Side-chain changes in a minibinder against an Abi-like protein

The target was an Abi-like protein from Archangiaceae, possibly a single domain of it, with this sequence: MILGRYLWNIALCQALYPALHSLEVAFRNRLHEALKLHFGVPSWFDMPWLLDREQDKVAAAKQELRKRNAPLEADRVVAELSFGDVIRQTLPHMPKHLRKRTEINKRMHTLRLLRNRVFHYEPIWHWEDLPRQHADLRQALEWFEPELLKLLCVPPLFEEVHSRGPAAYELDVR

The starting design was a 65-residue minibinder: SIPKVFPDILFMLVLFVSMFGGVSEESAKRRAGVTPDSELSEAESRAKIFAVAFKVLVEIRERLQ

The predicted pose of the binder on its target:
């Protein structure tokens, strides 16, 4: 029974791991594209070392001078697209009525806790809401990229593993 | 001008790094030197928090390949 719970937990984590990892990749990719629109060039994401405080002040002064001479409409269009569409661009299939910072925060926080446990193979077998968390994970994958739902169709399926229970995971002797 | 960071893009970035980078919003604020007593404008505070969170995003990207 203790060994069965331990092995069952491993199987549950393995069933969830590909989808949780894909959520991270999808979120990162969507966020990266939104950041590219905000900055306008790929080279800006290589600027963490250029944003130290001394260089920030110099860059800001130079940017102000360039902006006085630059076409205002191009910067305005990029700014309006980034501002108006960032959440929608990151979560393009999230229903509008759920697309609020508080709802996004709440849903992603639950998934963060699940991911942290799964990636360390910590106990999740005793969570009575684990099927609901799996449904939330499925929904979040759909919000980022519906094609990722195919990862939930590759065995071992979470529903099958969860329904088997710990007794099915007792090792046969030898 | 100082680079402006729209609240929604900063929100999504901070959310991502809190989920996958182990850096909470409060931790990002502390690392950025944004405190209640700082004399930073709202735009300056956002830019500094953005730089911290963006550095974490780059680090996560490098770990994924």
């Amino acid at each position: 029974m203790i060994l069965g719970r331990y092995l069952w937990n491993i199987a549950l984590c393995q069933a969830l791991y590909p989808a949780l990892h894909s959520l991270e990749v999808a979120f990162r990719n969507r966020l990266h594209e939104a950041l590219k629109l905000h900055f306008g060039v790929p080279s800006w994401f290589d600027m963490p070392w250029l944003l130290d405080r001394e260089q920030d002040k110099v860059a800001a002064a130079k940017q102000e001078l360039r902006k006085r001479n630059a076409p205002l409409e191009a910067d305005r269009v990029v700014a309006e697209l980034s501002f108006g569409d960032v959440i929608r661009q990151t979560l393009p299939h999230m229903p509008k009525h759920l697309r609020k910072r508080t709802e996004i925060n709440k849903r992603m926080h639950t998934l963060r806790l699940l991911r942290n446990r799964v990636f360390h193979y910590e106990p999740i077998w005793h969570w009575e809401d684990l099927p609901r968390q799996h449904a939330d994970l499925r929904q979040a994958l759909e919000w980022f990229e519906p094609e990722l739902l195919k990862l939930l169709c590759v065995p071992p399926l979470f529903e099958e593993v969860h329904s088997r229970g710990p007794a099915a995971y007792e090792l046969d002797v030898r | 001008s100082i680079p402006k960071v729209f609240p929604d893009i900063l929100f999504m970035l901070v959310l991502f790094v809190s989920m996958f980078g182990g850096v909470s919003e409060e931790s990002a604020k502390r690392r950025a030197g944004v405190t209640p007593d700082s004399e930073l404008s709202e735009a300056e505070s956002r830019a500094k928090i953005f730089a911290v969170a963006f550095k974490v995003l780059v680090e996560i990207r490098e770990r994924l390949q």

All structures and outcomes described here were computed, and none was measured in an experiment.

Round 1 made the change Phe16→Glu in the binder's first helix, where the phenylalanine lay against the target's Glu24, Phe27, Arg28 and Leu31. It appeared to leave predicted affinity lower than that of the starting design, which remained the current lead. The variant could not be placed reliably on the target. Glutamate probably suited the site poorly because it brought a charge to hydrophobic neighbours, with the like charge of target Glu24 close by.

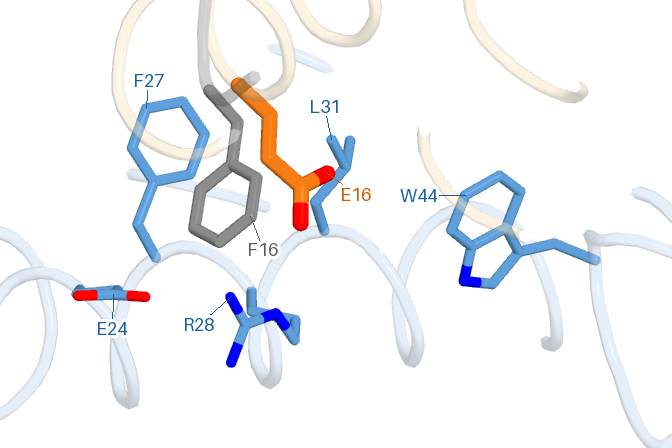
Binder Phe16→Glu beside target Glu24, Phe27, Arg28, Leu31 and Trp44, with the old side chain gray, the new one orange and target residues blue. Throughout, dashed lines are the polar contacts of just the one model drawn; the text counts only contacts that most of the models share.

Round 2 tried Phe16→Arg, replacing the same ring next to the target's Phe27 and Leu31. By the model's reckoning, this variant was a weaker binder than the current lead. Again no dependable bound structure emerged. Since both charges fared worse, the likelier cause was the loss of a broad nonpolar surface, whatever the sign of the charge that replaced it.

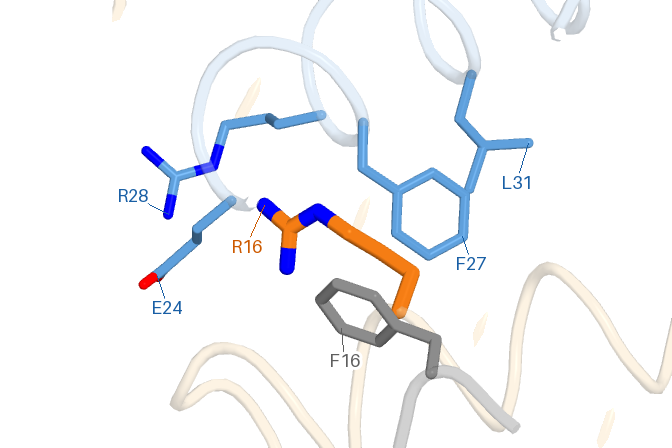
Binder Phe16→Arg with target Glu24, Phe27, Arg28 and Leu31.

Round 3 combined Met19→Val in the first helix with Phe50→Tyr in the third. The methionine had touched the target's Phe27, Met108 and Arg112, and the phenylalanine its Leu35 and Phe39. The pair was flagged for a possible loss of predicted affinity, and its binding geometry was left uncertain. Valine has less reach than methionine and favors helices less, while tyrosine would have brought a hydroxyl to a greasy patch. Either could have been responsible.

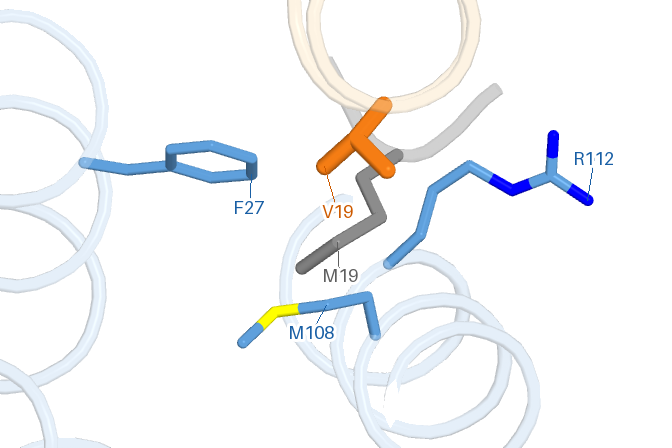
Binder Met19→Val with target Phe27, Met108 and Arg112.

Round 4 paired Val5→Met, in a loop that only grazed the target's His38, with Phe20→Asp, at a first-helix position resting on the target's Leu23, Glu24, Phe27 and Arg115. The prediction made the pair a likely setback and gave no trustworthy view of the new contacts. A short, acidic residue in place of a ring near target Glu24 was the more plausible cause, although this round did not separate the changes.

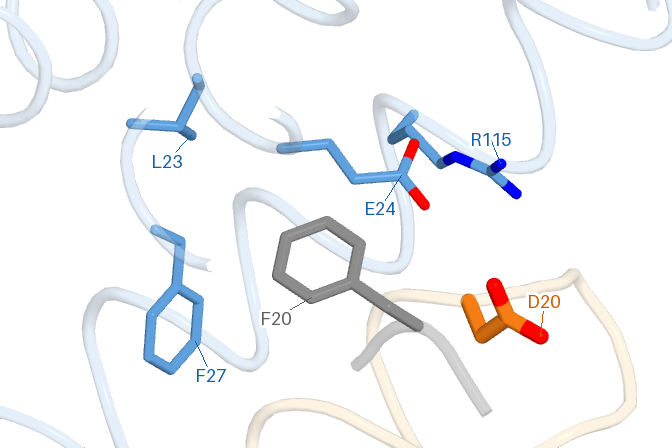
Binder Phe20→Asp with target Leu23, Glu24, Phe27 and Arg115.

Round 5 made Phe20→His alone, in the same site between the target's Leu23, Glu24, Phe27 and Arg115. The upshot was that the variant was predicted to bind worse. Its position on the target was unresolved. Histidine retains a flat ring but is smaller and more polar, which suggested that the site needed the size or hydrophobicity of phenylalanine as well as its shape.

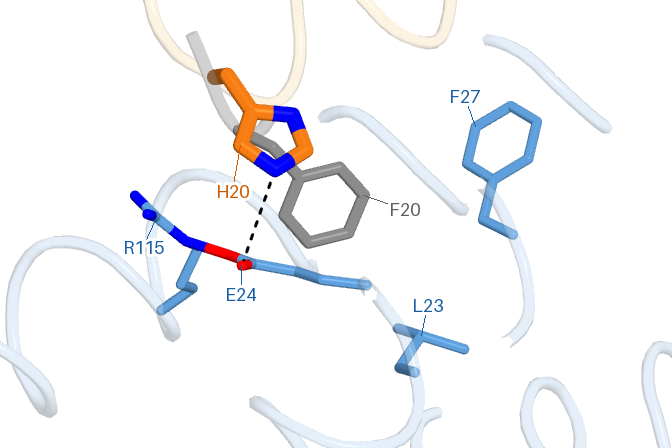
Binder Phe20→His with target Leu23, Glu24, Phe27 and Arg115.

Round 6 introduced Met12→Arg in the first helix, where the methionine nestled among the target's Phe27, Ile87, Thr90 and Leu91. The change seemed to lower modelled affinity, and no convincing complex was obtained. Arginine is long and flexible like methionine, but its charged tip is costly to remove from water, and this largely nonpolar pocket probably offered little in return.

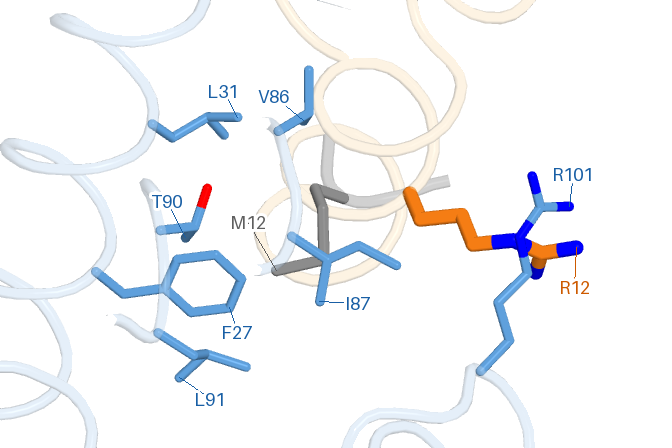
Binder Met12→Arg, laid onto the earlier design's pose, with target residues including Phe27, Ile87, Thr90 and Leu91.

Round 7 tested Ile2→Met in the loop at the binder's amino terminus, where the isoleucine had no lasting contact with the target. The model rated the variant about as good a binder as the current lead, and it was not carried forward. The binder shifted on the target, but the methionine found no steady partner either. An exchange of similar side chains at a loosely engaged position presumably mattered little.

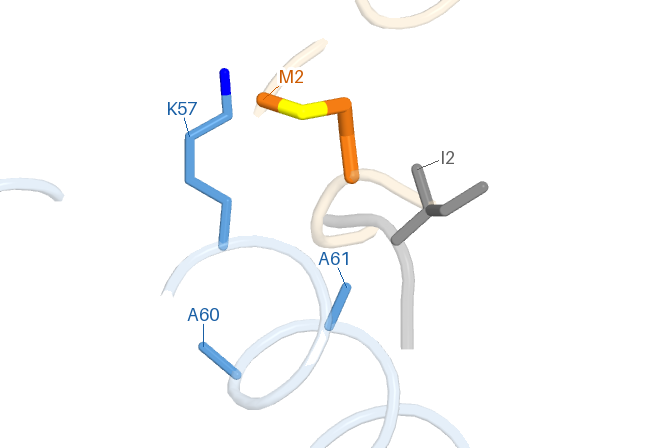
Binder Ile2→Met with target Lys57, Ala60 and Ala61.

Round 8 brought together Phe6→Arg, at a loop position with no consistent target contact, and Phe16→Pro, which removed the ring lying on the target's Glu24, Phe27, Arg28 and Leu31. The calculation flagged a possible affinity loss and did not settle on a bound arrangement. Proline lacks the backbone amide hydrogen that a helix relies on, so it may have added distortion to the loss of the ring. The loop change's share was unknown.

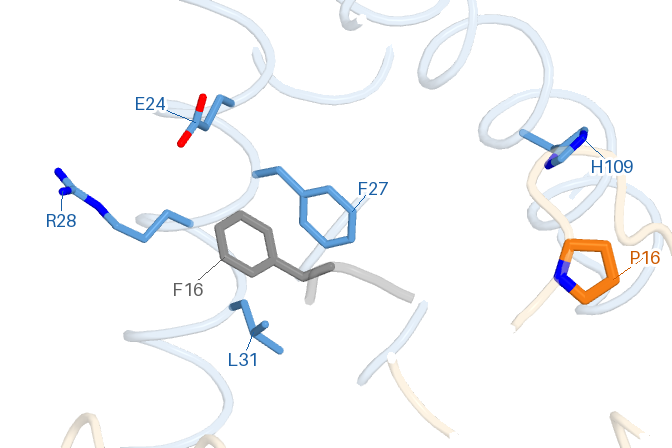
Binder Phe16→Pro, laid onto the earlier design's pose, with target Glu24, Phe27, Arg28, Leu31 and His109.

Round 9 made Phe20→Lys, again replacing the ring that met the target's Leu23, Glu24, Phe27 and Arg115. This was likely a step backward for predicted binding, with no reliable placement of the binder. Lysine might in principle have paired with target Glu24, but it would also have approached the positive Arg115. Taken with aspartate and histidine, it pointed to a need for hydrophobic bulk here despite the charged neighbours.

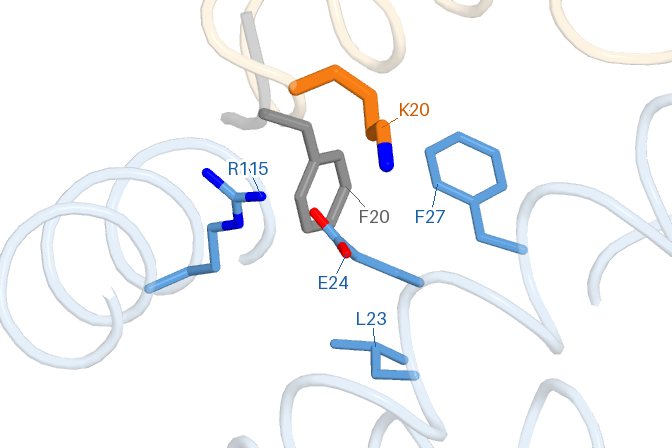
Binder Phe20→Lys with target Leu23, Glu24, Phe27 and Arg115.

Round 10 tried Ser18→Thr at a first-helix position joined to the target's Arg112 by a backbone hydrogen bond. Put simply, the variant was expected to bind worse. Its contacts could not be established, and the original bond did not explain the result. Threonine's extra methyl group may have crowded the site or suited the helix less well.

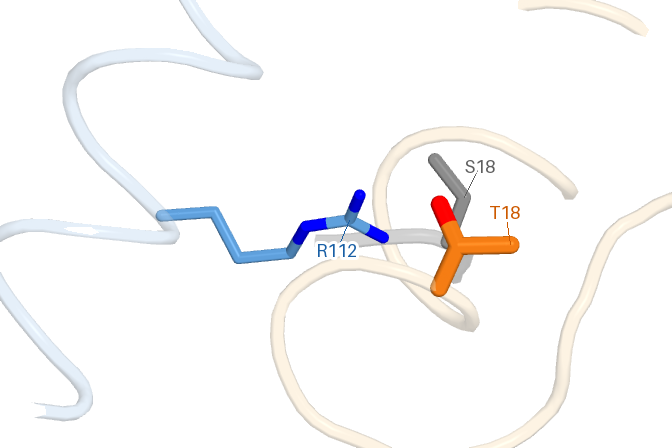
Binder Ser18→Thr with target Arg112.

Round 11 made Phe11→Asp in the first helix, where the ring leaned on the target's Arg101, Ile104 and Asn105. Computed affinity appeared to fall, and the binding mode became uncertain. Although an acid near target Arg101 could look attractive, aspartate was probably too short and polar to cover Ile104 and the hydrocarbon stretch of the arginine.

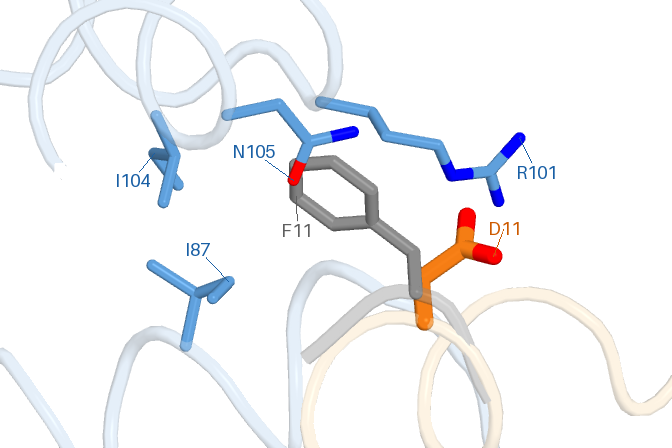
Binder Phe11→Asp with target Ile87, Arg101, Ile104 and Asn105.

Round 12 made Phe54→Ser in the third helix, where the ring leaned on the target's Trp44. In the model's estimation the variant was a stronger binder, and it became the current lead. The serine only brushed target Trp44 and Phe45, but the binder shifted, bringing its Phe50 against target Trp44 and its Ala51 against target Trp49. The bulky ring may have been keeping the helix from a better fit, even while making a contact of its own.

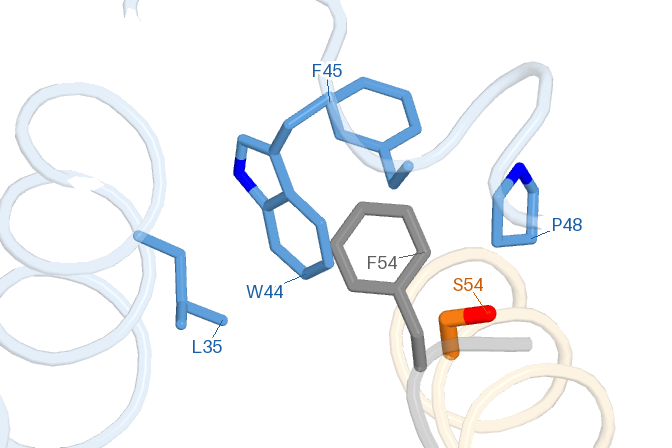
Binder Phe54→Ser with target Leu35, Trp44, Phe45 and Pro48.

Round 13 added Leu57→Phe one turn further along that helix, where the leucine touched the target's Trp44. The change was flagged for a large gain in predicted affinity and was kept alongside Ser54. The new ring held on to Trp44 and also reached the target's Arg28 and His32. Elsewhere, binder Ile9, Leu13 and Ser54 settled against target Phe39, Trp44 and Phe45 respectively, while binder Ala51 left target Trp49. The larger, flatter side chain probably filled space that leucine could not, helping both helices to seat.

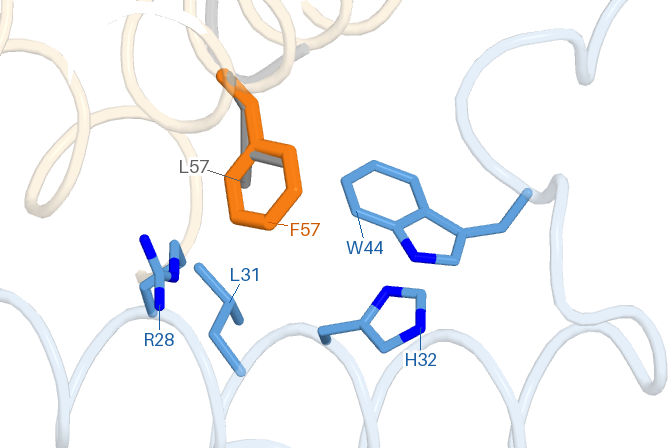
Binder Leu57→Phe with target Arg28, Leu31, His32 and Trp44.

Round 14 combined Phe6→Ser with Arg61→Ser. In the current lead, the loop phenylalanine lay against the target's His38, and the third-helix arginine against its Arg28 and Phe45. The pair was likely an improvement in modelled binding, and both changes were carried forward.

Binder Ser6 had no steady target contact, whereas Ser61 formed a hydrogen bond to target Arg28. Binder Pro3 took over from Ile9 against target Phe39, and binder Leu64 gained target Val25. Replacing a positive charge beside Arg28 with a small hydrogen-bonding partner was a plausible explanation, but neither change was tested alone.

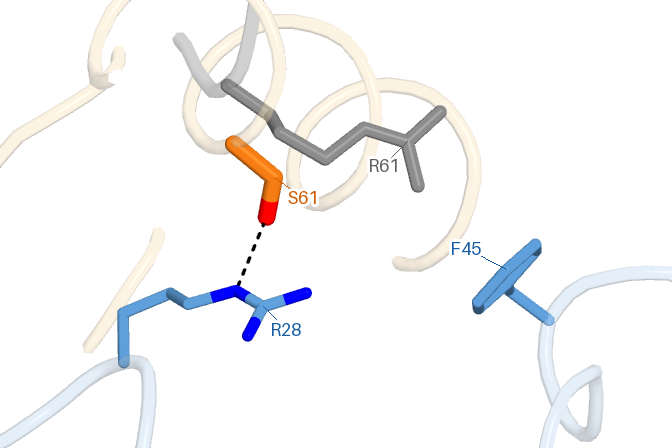
Binder Arg61→Ser with target Arg28 and Phe45.

Round 15 tested Met12→Tyr, with the methionine now sitting among the target's Phe27, Ile87 and Thr90. The result was weaker predicted binding than the current lead's, and methionine stayed. Tyrosine kept target Ile87 and Thr90 and reached Val86 and Ile104, but it lost Phe27, and binder Asp8 came away from target Ile87. Together with the arginine variant, this suggested a pocket better suited to a slim nonpolar chain than to a larger one with a polar end.

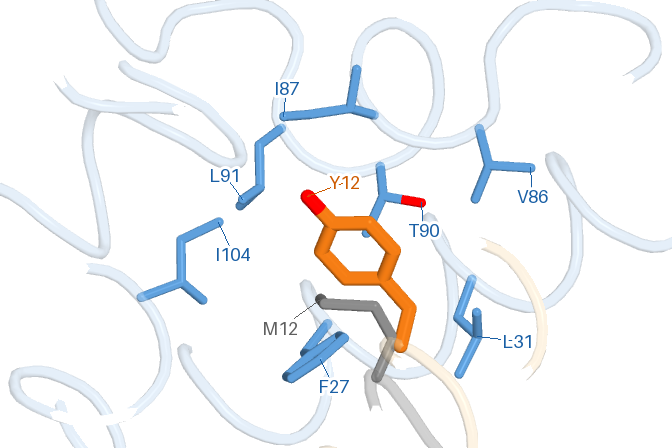
Binder Met12→Tyr with target residues including Phe27, Val86, Ile87, Thr90 and Ile104.

Round 16 made Ser27→Glu in the binder's second helix, where the serine had no regular contact with the target. The change seemed to leave predicted affinity where it was and was not retained. Glutamate likewise stayed clear of the target, so its charge probably had little bearing on the interface.

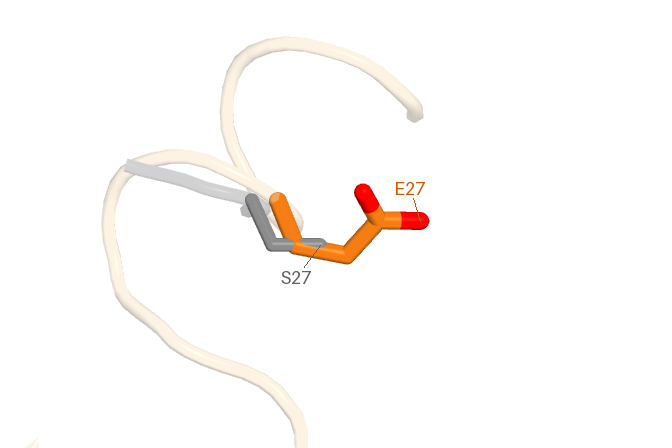
Binder Ser27→Glu, with no target residue near enough to be drawn.

Round 17 tried Ser6→Leu in the amino-terminal loop, where the serine had no stable partner on the target. The model judged the variant about equal to the current lead, which stayed unchanged. Leucine did rest against the target's His38 and Ser82, but these contacts brought no evident advantage, perhaps because they lay at the exposed edge of the interface.

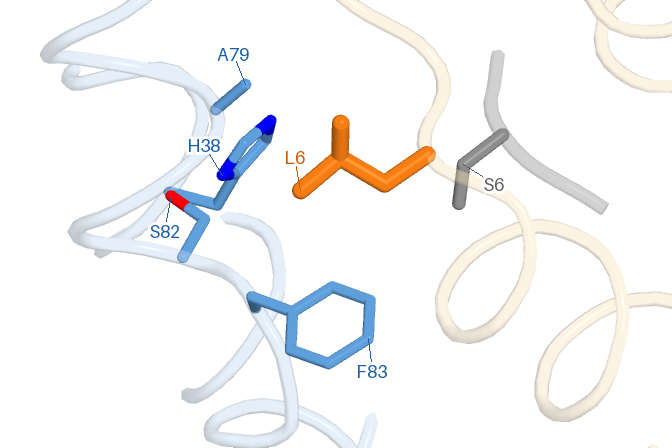
Binder Ser6→Leu with target His38, Ala79, Ser82 and Phe83.

The best design overall came from round 14 and carried Phe6→Ser, Phe54→Ser, Leu57→Phe and Arg61→Ser. It ranked far above the start, and its interface was predicted with confidence. Its sequence was: SIPKVSPDILFMLVLFVSMFGGVSEESAKRRAGVTPDSELSEAESRAKIFAVASKVFVEISERLQ

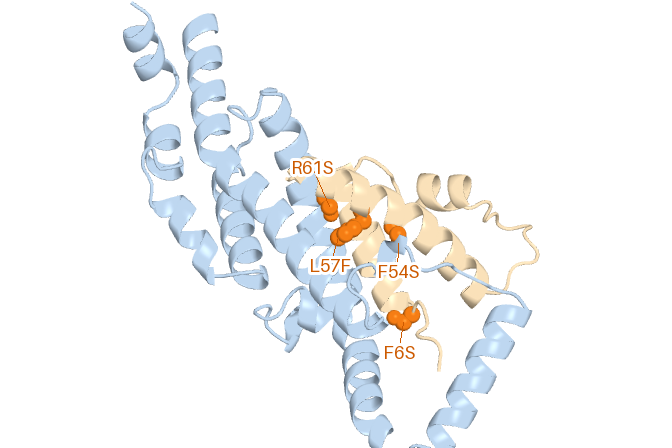
The whole final complex, with the target pale blue, the binder pale orange and the side chains that differ from the start as orange spheres.

Overall, the predictions favored a hydrophobic face on the binder's first helix, with Met12, Leu15, Phe16, Met19 and Phe20 gathered around the target's Phe27, and binder Phe11 against target Arg101 and Ile104. Positions 11, 16 and 20 did best with phenylalanine, position 12 with flexible methionine and position 18 with small serine, though few alternatives were sampled. Binder Asp8 and Arg63 formed salt bridges with target Arg101 and Glu24 respectively, but their worth was untested, and Arg63 also lay near the like charge of target Arg115.

On the third helix, the predictions favored alternating large and small side chains along the contact face. Binder Phe57, the source of the largest gain, spanned the target's Arg28, Leu31, His32 and Trp44, with a small serine one turn before it at position 54. Support for Phe50 against target Phe39 and Trp44, and for Ser61 beside target Arg28, came only from paired changes, as did that for Met19. The predictions disfavored charged or polar replacements in the first helix's hydrophobic face, a proline within that helix and a bulky ring at position 54, while the single changes tried at binder positions 2, 6 and 27 made little difference.